Scientist: The target is the tape measure chaperone: MAKFKIRIGGELPSFKLPVTFTCPDGKDATINMTVKHHSTDEMKEFYESEEKAPKGNVDFIRFMAEGWDLDEEFTDENISWLCSHYPSFVMALPQTYMAALAGHRAKV

The starting binder is a nanobody, numbered sequentially along its chain: QVQLVESGGGLVQPGGSLRLSCAASRSLSDFFSMGWYRQAPGKERESVASHYGRRRIIYADSVKGRFTISRDNAKNTVYLQMNSLKPEDTAVYYCTTIDYDDGERSWGQGTQVTVSS

In silico complex, binder last:
């Protein structure tokens, strides 16, 4: 199998990110997201942009993520449904993502 | 690193209003997240309101419609306008940030809000 090797200036592969959040019944759930590897400059430029910064959940999430391990397809409609029914996921994803980008180890 | 200084807490009657301020020692554009958590006696710290980037705002269900988070970039300050306060809102309120560059969460020292008749 080919090993991942860092290349300066090369494209950065997406990676898997487990996101754990508390459901309305008080139990934890985990969704394994497929997330994009943004630089800190890319994160700041997008989320602080006067014109582009997202106000809604779909655009907010799609900049960070491109997929998940749920059976349902990763679509705007399904993202919206998830966010409206599991607001704790909306809170957990960005925090987990920023920790991962910064190299903070997620605990199992 | 960042210093976060909260102010505006105090004692207020039920139905009253308070405005919390959090002055940051750096530009607010340095933070992916800036917002407010609270901790009541005997309870875990919980999120109240968070500002993600320039425009995304998320509130806890328990405060929706009563609390408004805002920021003033020129003053490096985040506000929490708290209206229609209830005894259940009694807590220490903490300002918190997540830095774009290192992903680290920082906390202020907290400001006490007490809602009592």
């Amino acid at each position: 199998m080919a090993k991942f090797k860092i290349r300066i200036g090369g494209e950065l592969p997406s990676f898997k990110l487990p996101v754990t959040f508390t459901c309305p019944d008080g139990k934890d759930a985990t969704i394994n997201m497929t997330v994009k590897h943004h630089s800190t400059d890319e994160m700041k430029e997008f989320y602080e942009s006067e014109e582009k910064a997202p106000k809604g959940n779909v655009d907010f999430i799609r900049f960070m993520a491109e997929g998940w391990d749920l059976d349902e397809e990763f679509t705007d409609e399904n993202i919206s449904w998830l966010c409206s029914h599991y607001p704790s996921f909306v809170m957990a994803l960005p925090q987990t993502y920023m920790a991962a980008l910064a190299g903070h180890r997620a605990k199992v | 690193q960042v210093q976060l200084v909260e102010s505006g807490g105090g004692l207020v009657q039920p139905g009253g209003s308070l405005r919390l301020s959090c002055a940051a020692s750096r530009s607010l554009s340095d933070f992916f997240s800036m917002g407010w958590y609270r901790q009541a006696p005997g309870k875990e710290r919980e999120s109240v309101a968070s500002h993600y980037g320039r425009r995304r705002i998320i509130y806890a269900d328990s405060v929706k419609g009563r609390f408004t988070i805002s920021r003033d970039n020129a003053k490096n300050t985040v506000y929490l306008q708290m209206n229609s306060l209830k005894p259940e809102d009694t807590a220490v309120y903490y300002c918190t940030t997540i830095d774009y560059d290192d992903g680290e969460r920082s906390w202020g020292q907290g400001t006490q809000v007490t809602v009592s008749s």

All structures and binding outcomes here are computed predictions, not laboratory measurements.

Suppose G53T+Y100Q goes into the binder. G53 in CDR2 only grazes target Y47 and E48, while Y100 in CDR3 lies against target M43, K44, Y47 and E48, hydrogen-bonding to E48. What would happen to binding?

Colleague: It would probably weaken greatly. No reliable bound arrangement emerges, so neither change can be singled out.

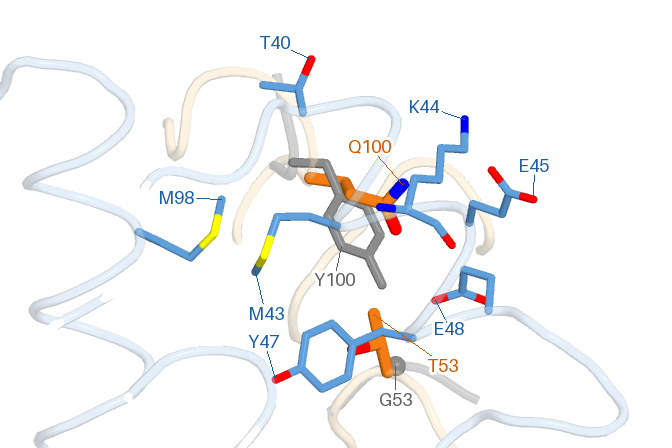
G53T+Y100Q on the earlier pose, with old side chains gray, new ones orange and target residues, including Y47 and E48, blue. Throughout, dashed lines are the polar contacts of just the one model drawn; only those that persist from model to model count as bonds in the text.

Scientist: Characterise the outcome of G53F alone, at that same glycine.

Colleague: Severely impaired binding is predicted, again without a dependable pose. Both trials fit the idea that position 53 has little room for a side chain.

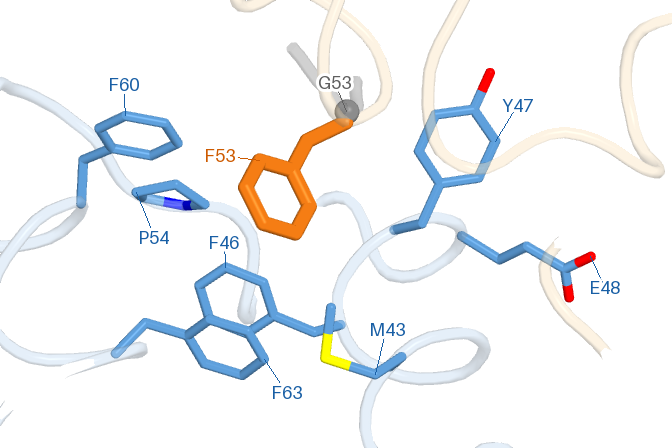
G53F beside target Y47, E48 and F60.

Scientist: Next is D30F+D99E. D30 in CDR1 forms a salt bridge with target K44, and D99 in CDR3 brushes target M98. What happens?

Colleague: Predicted binding decreases. F30 finds no steady partner, E99 still only brushes M98, and binder R55 and R56 lose some bonds to the target backbone. The missing salt bridge is a plausible cause, though this pair cannot isolate it.

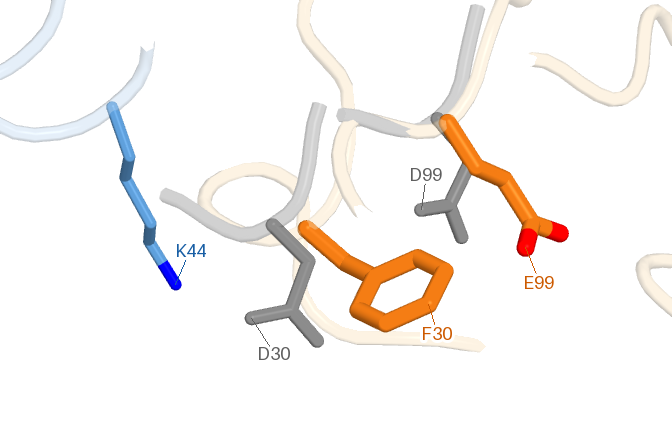
D30F+D99E with target K44.

Scientist: Binder S50 in CDR2 skims target M91, and D102 in CDR3 bonds through its backbone to target H104. Does S50F+D102Y retain less predicted affinity than the current lead?

Colleague: No, it is expected to retain about the same, so it is not kept. F50 meets target Q95, and Y102 preserves the backbone bond, which needs no particular side chain. Target K44 trades binder D30 for D101 as its salt-bridge partner, so gains and losses may cancel.

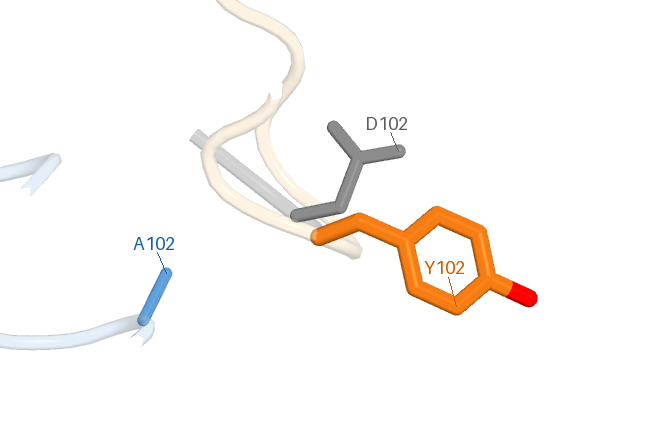
D102Y near target A102.

Scientist: Suppose D30V alone replaces the aspartate that pairs with target K44. What would binding do?

Colleague: It would probably weaken. Valine hardly reaches K44 and has no charge to offer it. Together with D30F, this suggests that the lysine favors an acidic partner.

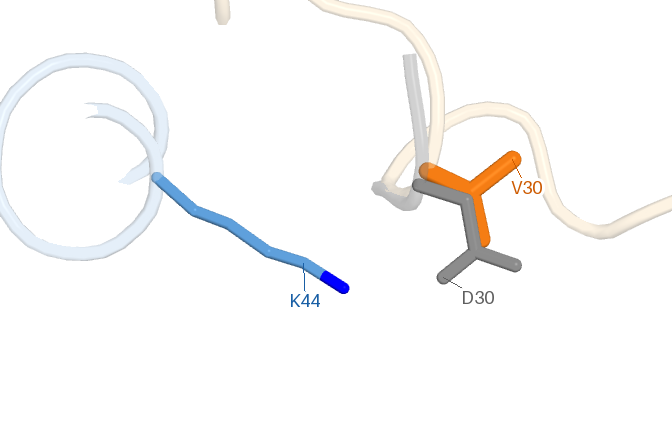
D30V beside target K44.

Scientist: Characterise R55A+R56S in CDR2. Binder R55 bonds to the backbone of target E51 and A53. Binder R56 bonds to target N57 and the K55 backbone, and rests on G56 and F60.

Colleague: Modelled binding is greatly impaired. A55 sits against target Y47, P54 and F60, while S56 keeps N57 and F60. The arginines' bonds to the target loop backbone vanish, as do binder D30's salt bridge and Y100's hydrogen bond. The short replacements probably cannot span that loop.

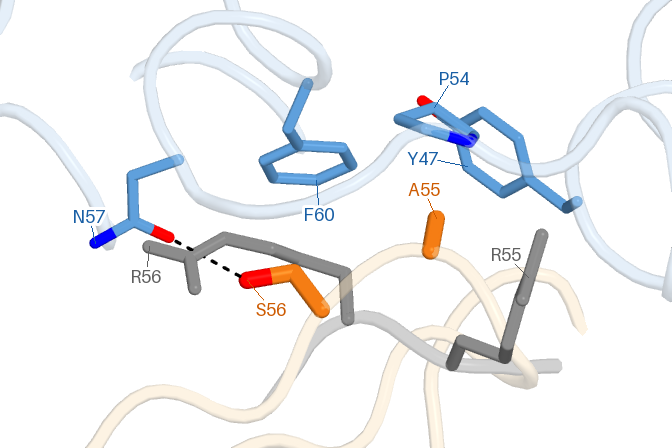
R55A+R56S with target Y47, P54, N57 and F60, the old binder overlaid on the new pose.

Scientist: Now R55H changes only the arginine lying along target A53 and K55. What happens?

Colleague: Computed binding decreases. Histidine contacts target E50 but makes none of the arginine's backbone bonds, and binder R56 loses its backbone bond too. Arginine's reach and multiple hydrogen-bond donors seem to suit this loop.

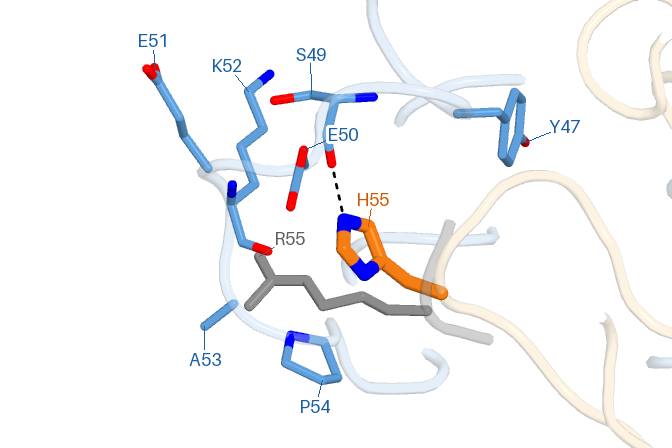
R55H by the target loop from S49 to P54.

Scientist: Binder S29 in CDR1 touches target E48, and I58 in CDR2 rests on target V90 and M91. Does S29R+I58V retain less predicted affinity?

Colleague: No, it is predicted to hold more, and it becomes the current lead. V58 keeps the same hydrophobic partners, while R29 only skirts target K44 and E48. The contacts do not explain the gain or show which change supplies it.

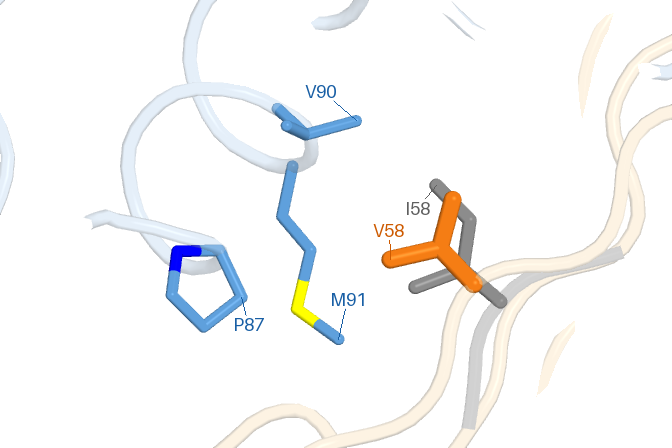
I58V against target P87, V90 and M91.

Scientist: Suppose R54M is added to this lead. R54 in CDR2 pairs backbone to backbone with target Y47, bonds to the E48 backbone, and lies along S49, E50 and A53. What would follow?

Colleague: Binding would likely weaken sharply. Methionine keeps the Y47 bond and touches E48, but loses the rest, and binder F32 and Y52 leave target F60. A long, positive hydrogen-bond donor probably suits this acidic stretch better.

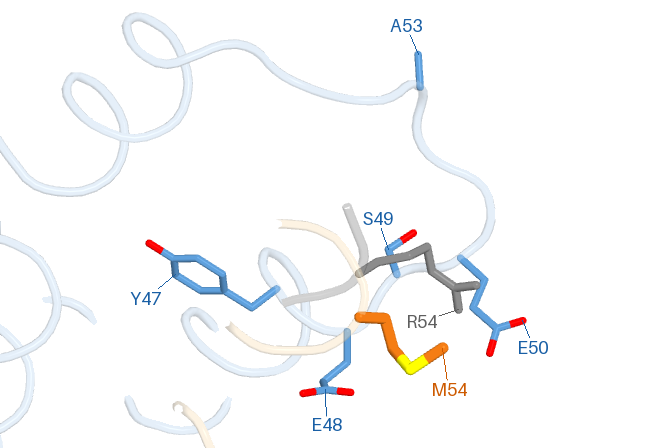
R54M with target Y47, E48, S49, E50 and A53.

Scientist: Characterise R29G, which removes the arginine at the fringe of target K44 and E48.

Colleague: Impaired binding is expected. G29 scarcely meets E48, while binder D30 loses its salt bridge and F32 loses target F60. Glycine's flexibility may loosen CDR1 and unsettle these neighbours.

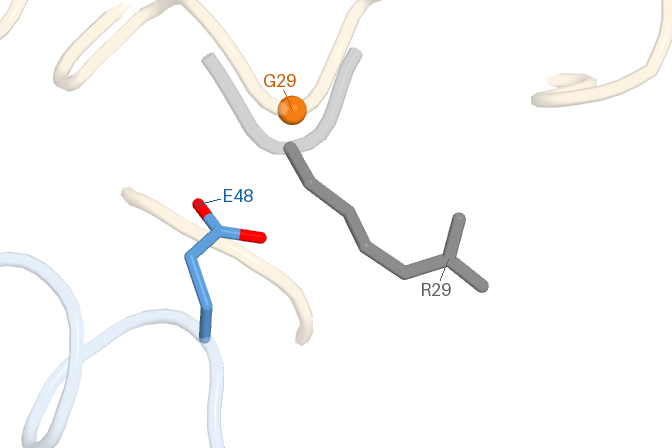
R29G near target E48.

Scientist: Next is R54G+Y100R. Binder R54 follows the target from Y47 into the adjoining loop, and Y100 covers the target helix from M43 to E48. What happens?

Colleague: Predicted binding decreases steeply, leaving no trustworthy pose. Losing R54 could suffice, given R54M, so the effect of Y100R itself remains unknown.

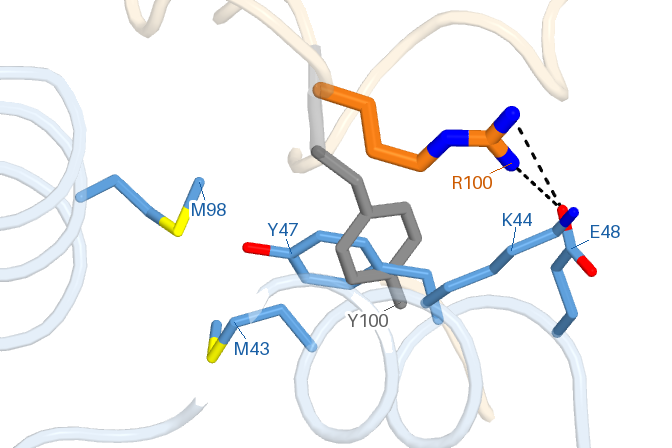
Y100R with target M43, K44, Y47, E48 and M98.

Scientist: Binder D101 in CDR3 makes only glancing contact with target T40. Does D101S retain less predicted affinity than the current lead?

Colleague: No, modelled affinity is about the same, and the lead keeps D101. Serine is just as marginal against T40, suggesting that this side chain contributes little.

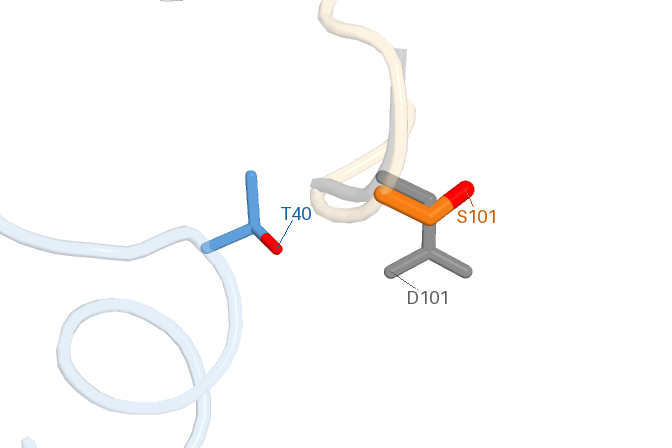
D101S beside target T40.

Scientist: Suppose R29P replaces the arginine lightly touching target K44 and E48. What would happen?

Colleague: Binding would probably weaken drastically, and no convincing complex appears. Proline restricts the backbone and lacks an amide hydrogen, so it may distort CDR1. As with glycine, loop shape could matter more than direct contact.

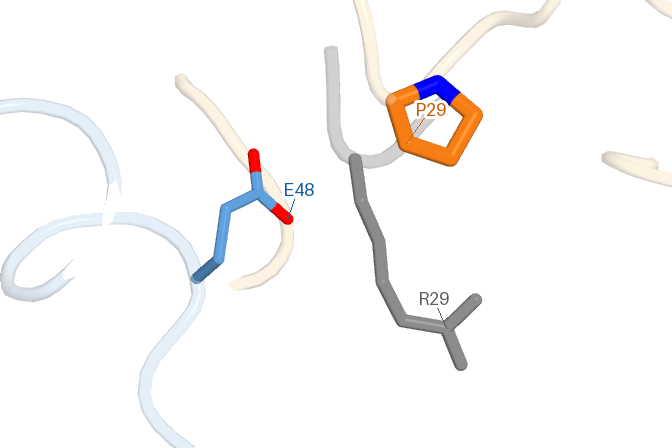
R29P near target E48.

Scientist: Characterise R55L+E104Q. Binder R55 bonds to the backbone of target A53 and leans on K55, while E104 in CDR3 hydrogen-bonds to target H104.

Colleague: The prediction is heavily impaired binding, with a pose too uncertain to read. Leucine's side chain cannot donate hydrogen bonds, which fits the earlier losses at position 55, but E104Q may also contribute.

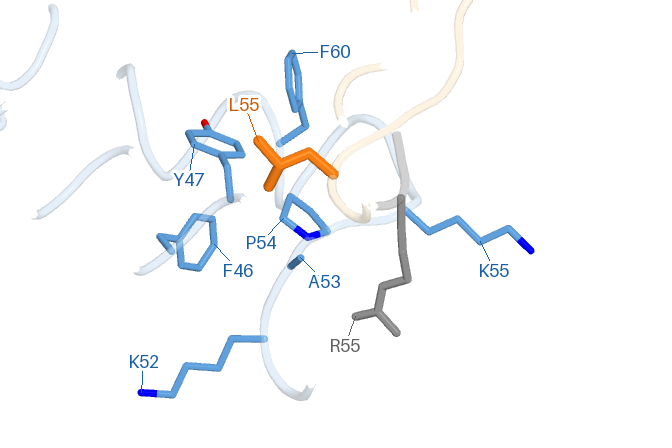
R55L on the earlier pose, near target K52, A53, P54 and K55.

Scientist: Now comes R56I. In the current lead, R56 contacts target G56 and F60 and hydrogen-bonds to N57. What happens?

Colleague: Predicted binding increases, and the change is carried forward. I56 gives up the N57 bond but nestles against target P54, K55, G56 and F60, and binder D61 gains contact with target P87. The proline and phenylalanine offer a nonpolar surface that probably suits a compact hydrophobic side chain.

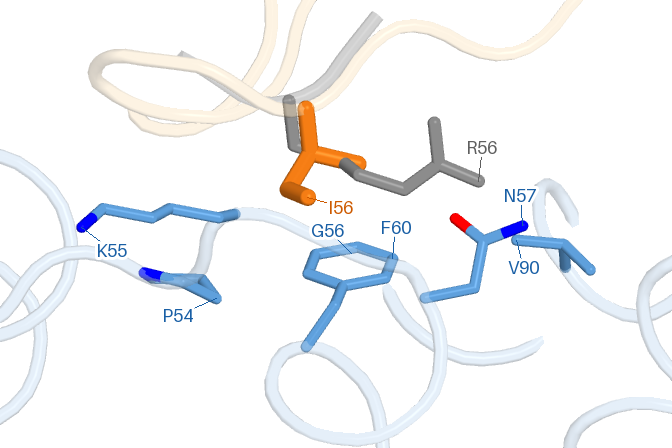
R56I among target P54, K55, G56, N57 and F60.

Scientist: Binder M34 in CDR1 has no steady target contact, and Y52 in CDR2 sits on target F60 and P94. Does M34R+Y52W retain less predicted affinity?

Colleague: No, it is computed to hold more, making it the current lead. R34 forms a salt bridge with target E48, which binder R71 relinquishes. W52 spreads across target F60, M91, P94 and Q95, and binder F32 gains target M64. The new charge pair, the broader ring or both could be responsible.

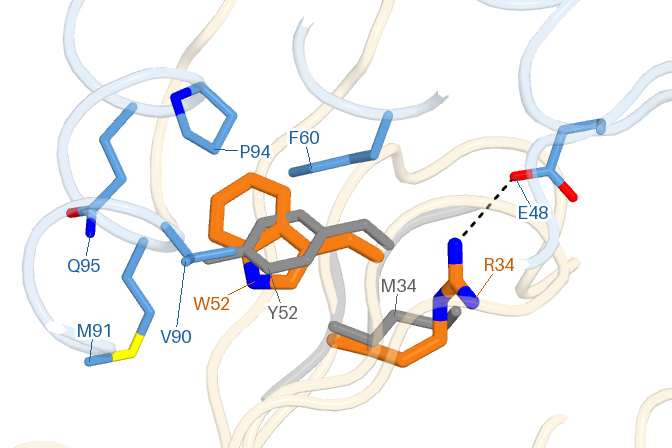
M34R+Y52W with target E48, F60, M91, P94 and Q95.

Scientist: Suppose G103N+R105K goes into CDR3. Binder G103 just reaches target M98 and A102, and R105 hydrogen-bonds to target Q95. What would binding do?

Colleague: It would likely weaken a great deal. N103 presses against M98 and A102, and K105 keeps the Q95 bond, though binder W52 loses target M91. Those contacts hardly explain so large a drop. The loop may need glycine's flexibility, but neither change is isolated.

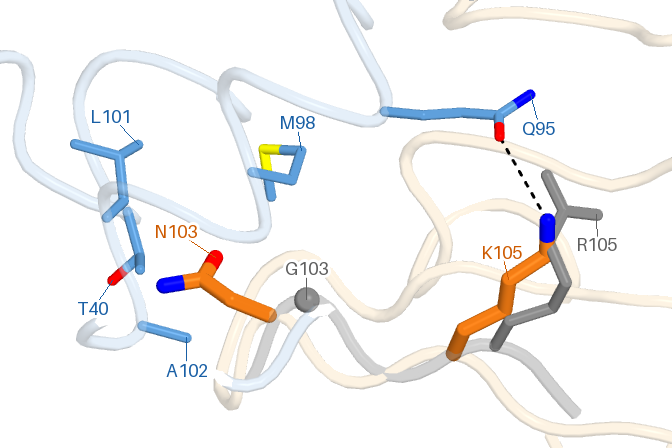
G103N+R105K near target Q95, M98 and A102.

Scientist: Which design is best overall?

Colleague: The one carrying S29R+M34R+Y52W+R56I+I58V, which has a confidently modelled interface and is predicted to bind far better than the start: QVQLVESGGGLVQPGGSLRLSCAASRSLRDFFSRGWYRQAPGKERESVASHWGRRIIVYADSVKGRFTISRDNAKNTVYLQMNSLKPEDTAVYYCTTIDYDDGERSWGQGTQVTVSS

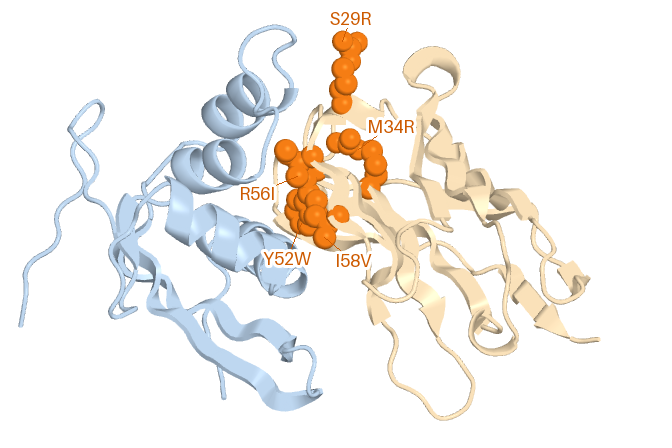
The whole final complex, target pale blue and binder pale orange, with side chains that differ from the start as orange spheres.

Scientist: What does this target want from a binder?

Colleague: The predictions favor a hydrophobic centre. Aromatic binder residues F32 and W52 cover target F60 and P94, flanked by aliphatic I56 on target P54, V58 on target V90 and M91, and I98 on target M98. Binder Y100 lies along the helix bearing target Y47, although no trial changes it alone.

Around that centre, they favor matched polar groups: binder D30 for target K44, binder R34 for target E48, and arginines at 54 and 55 to donate hydrogen bonds to the target backbone between E48 and A53. Binder E104 and R105 add bonds to target H104 and Q95, while binder positions 101 and 102 appear more tolerant.

They argue against bulk at binder position 53, glycine or proline at 29, hydrophobic residues at 30, replacing R54 or R55, and combining G103N with R105K.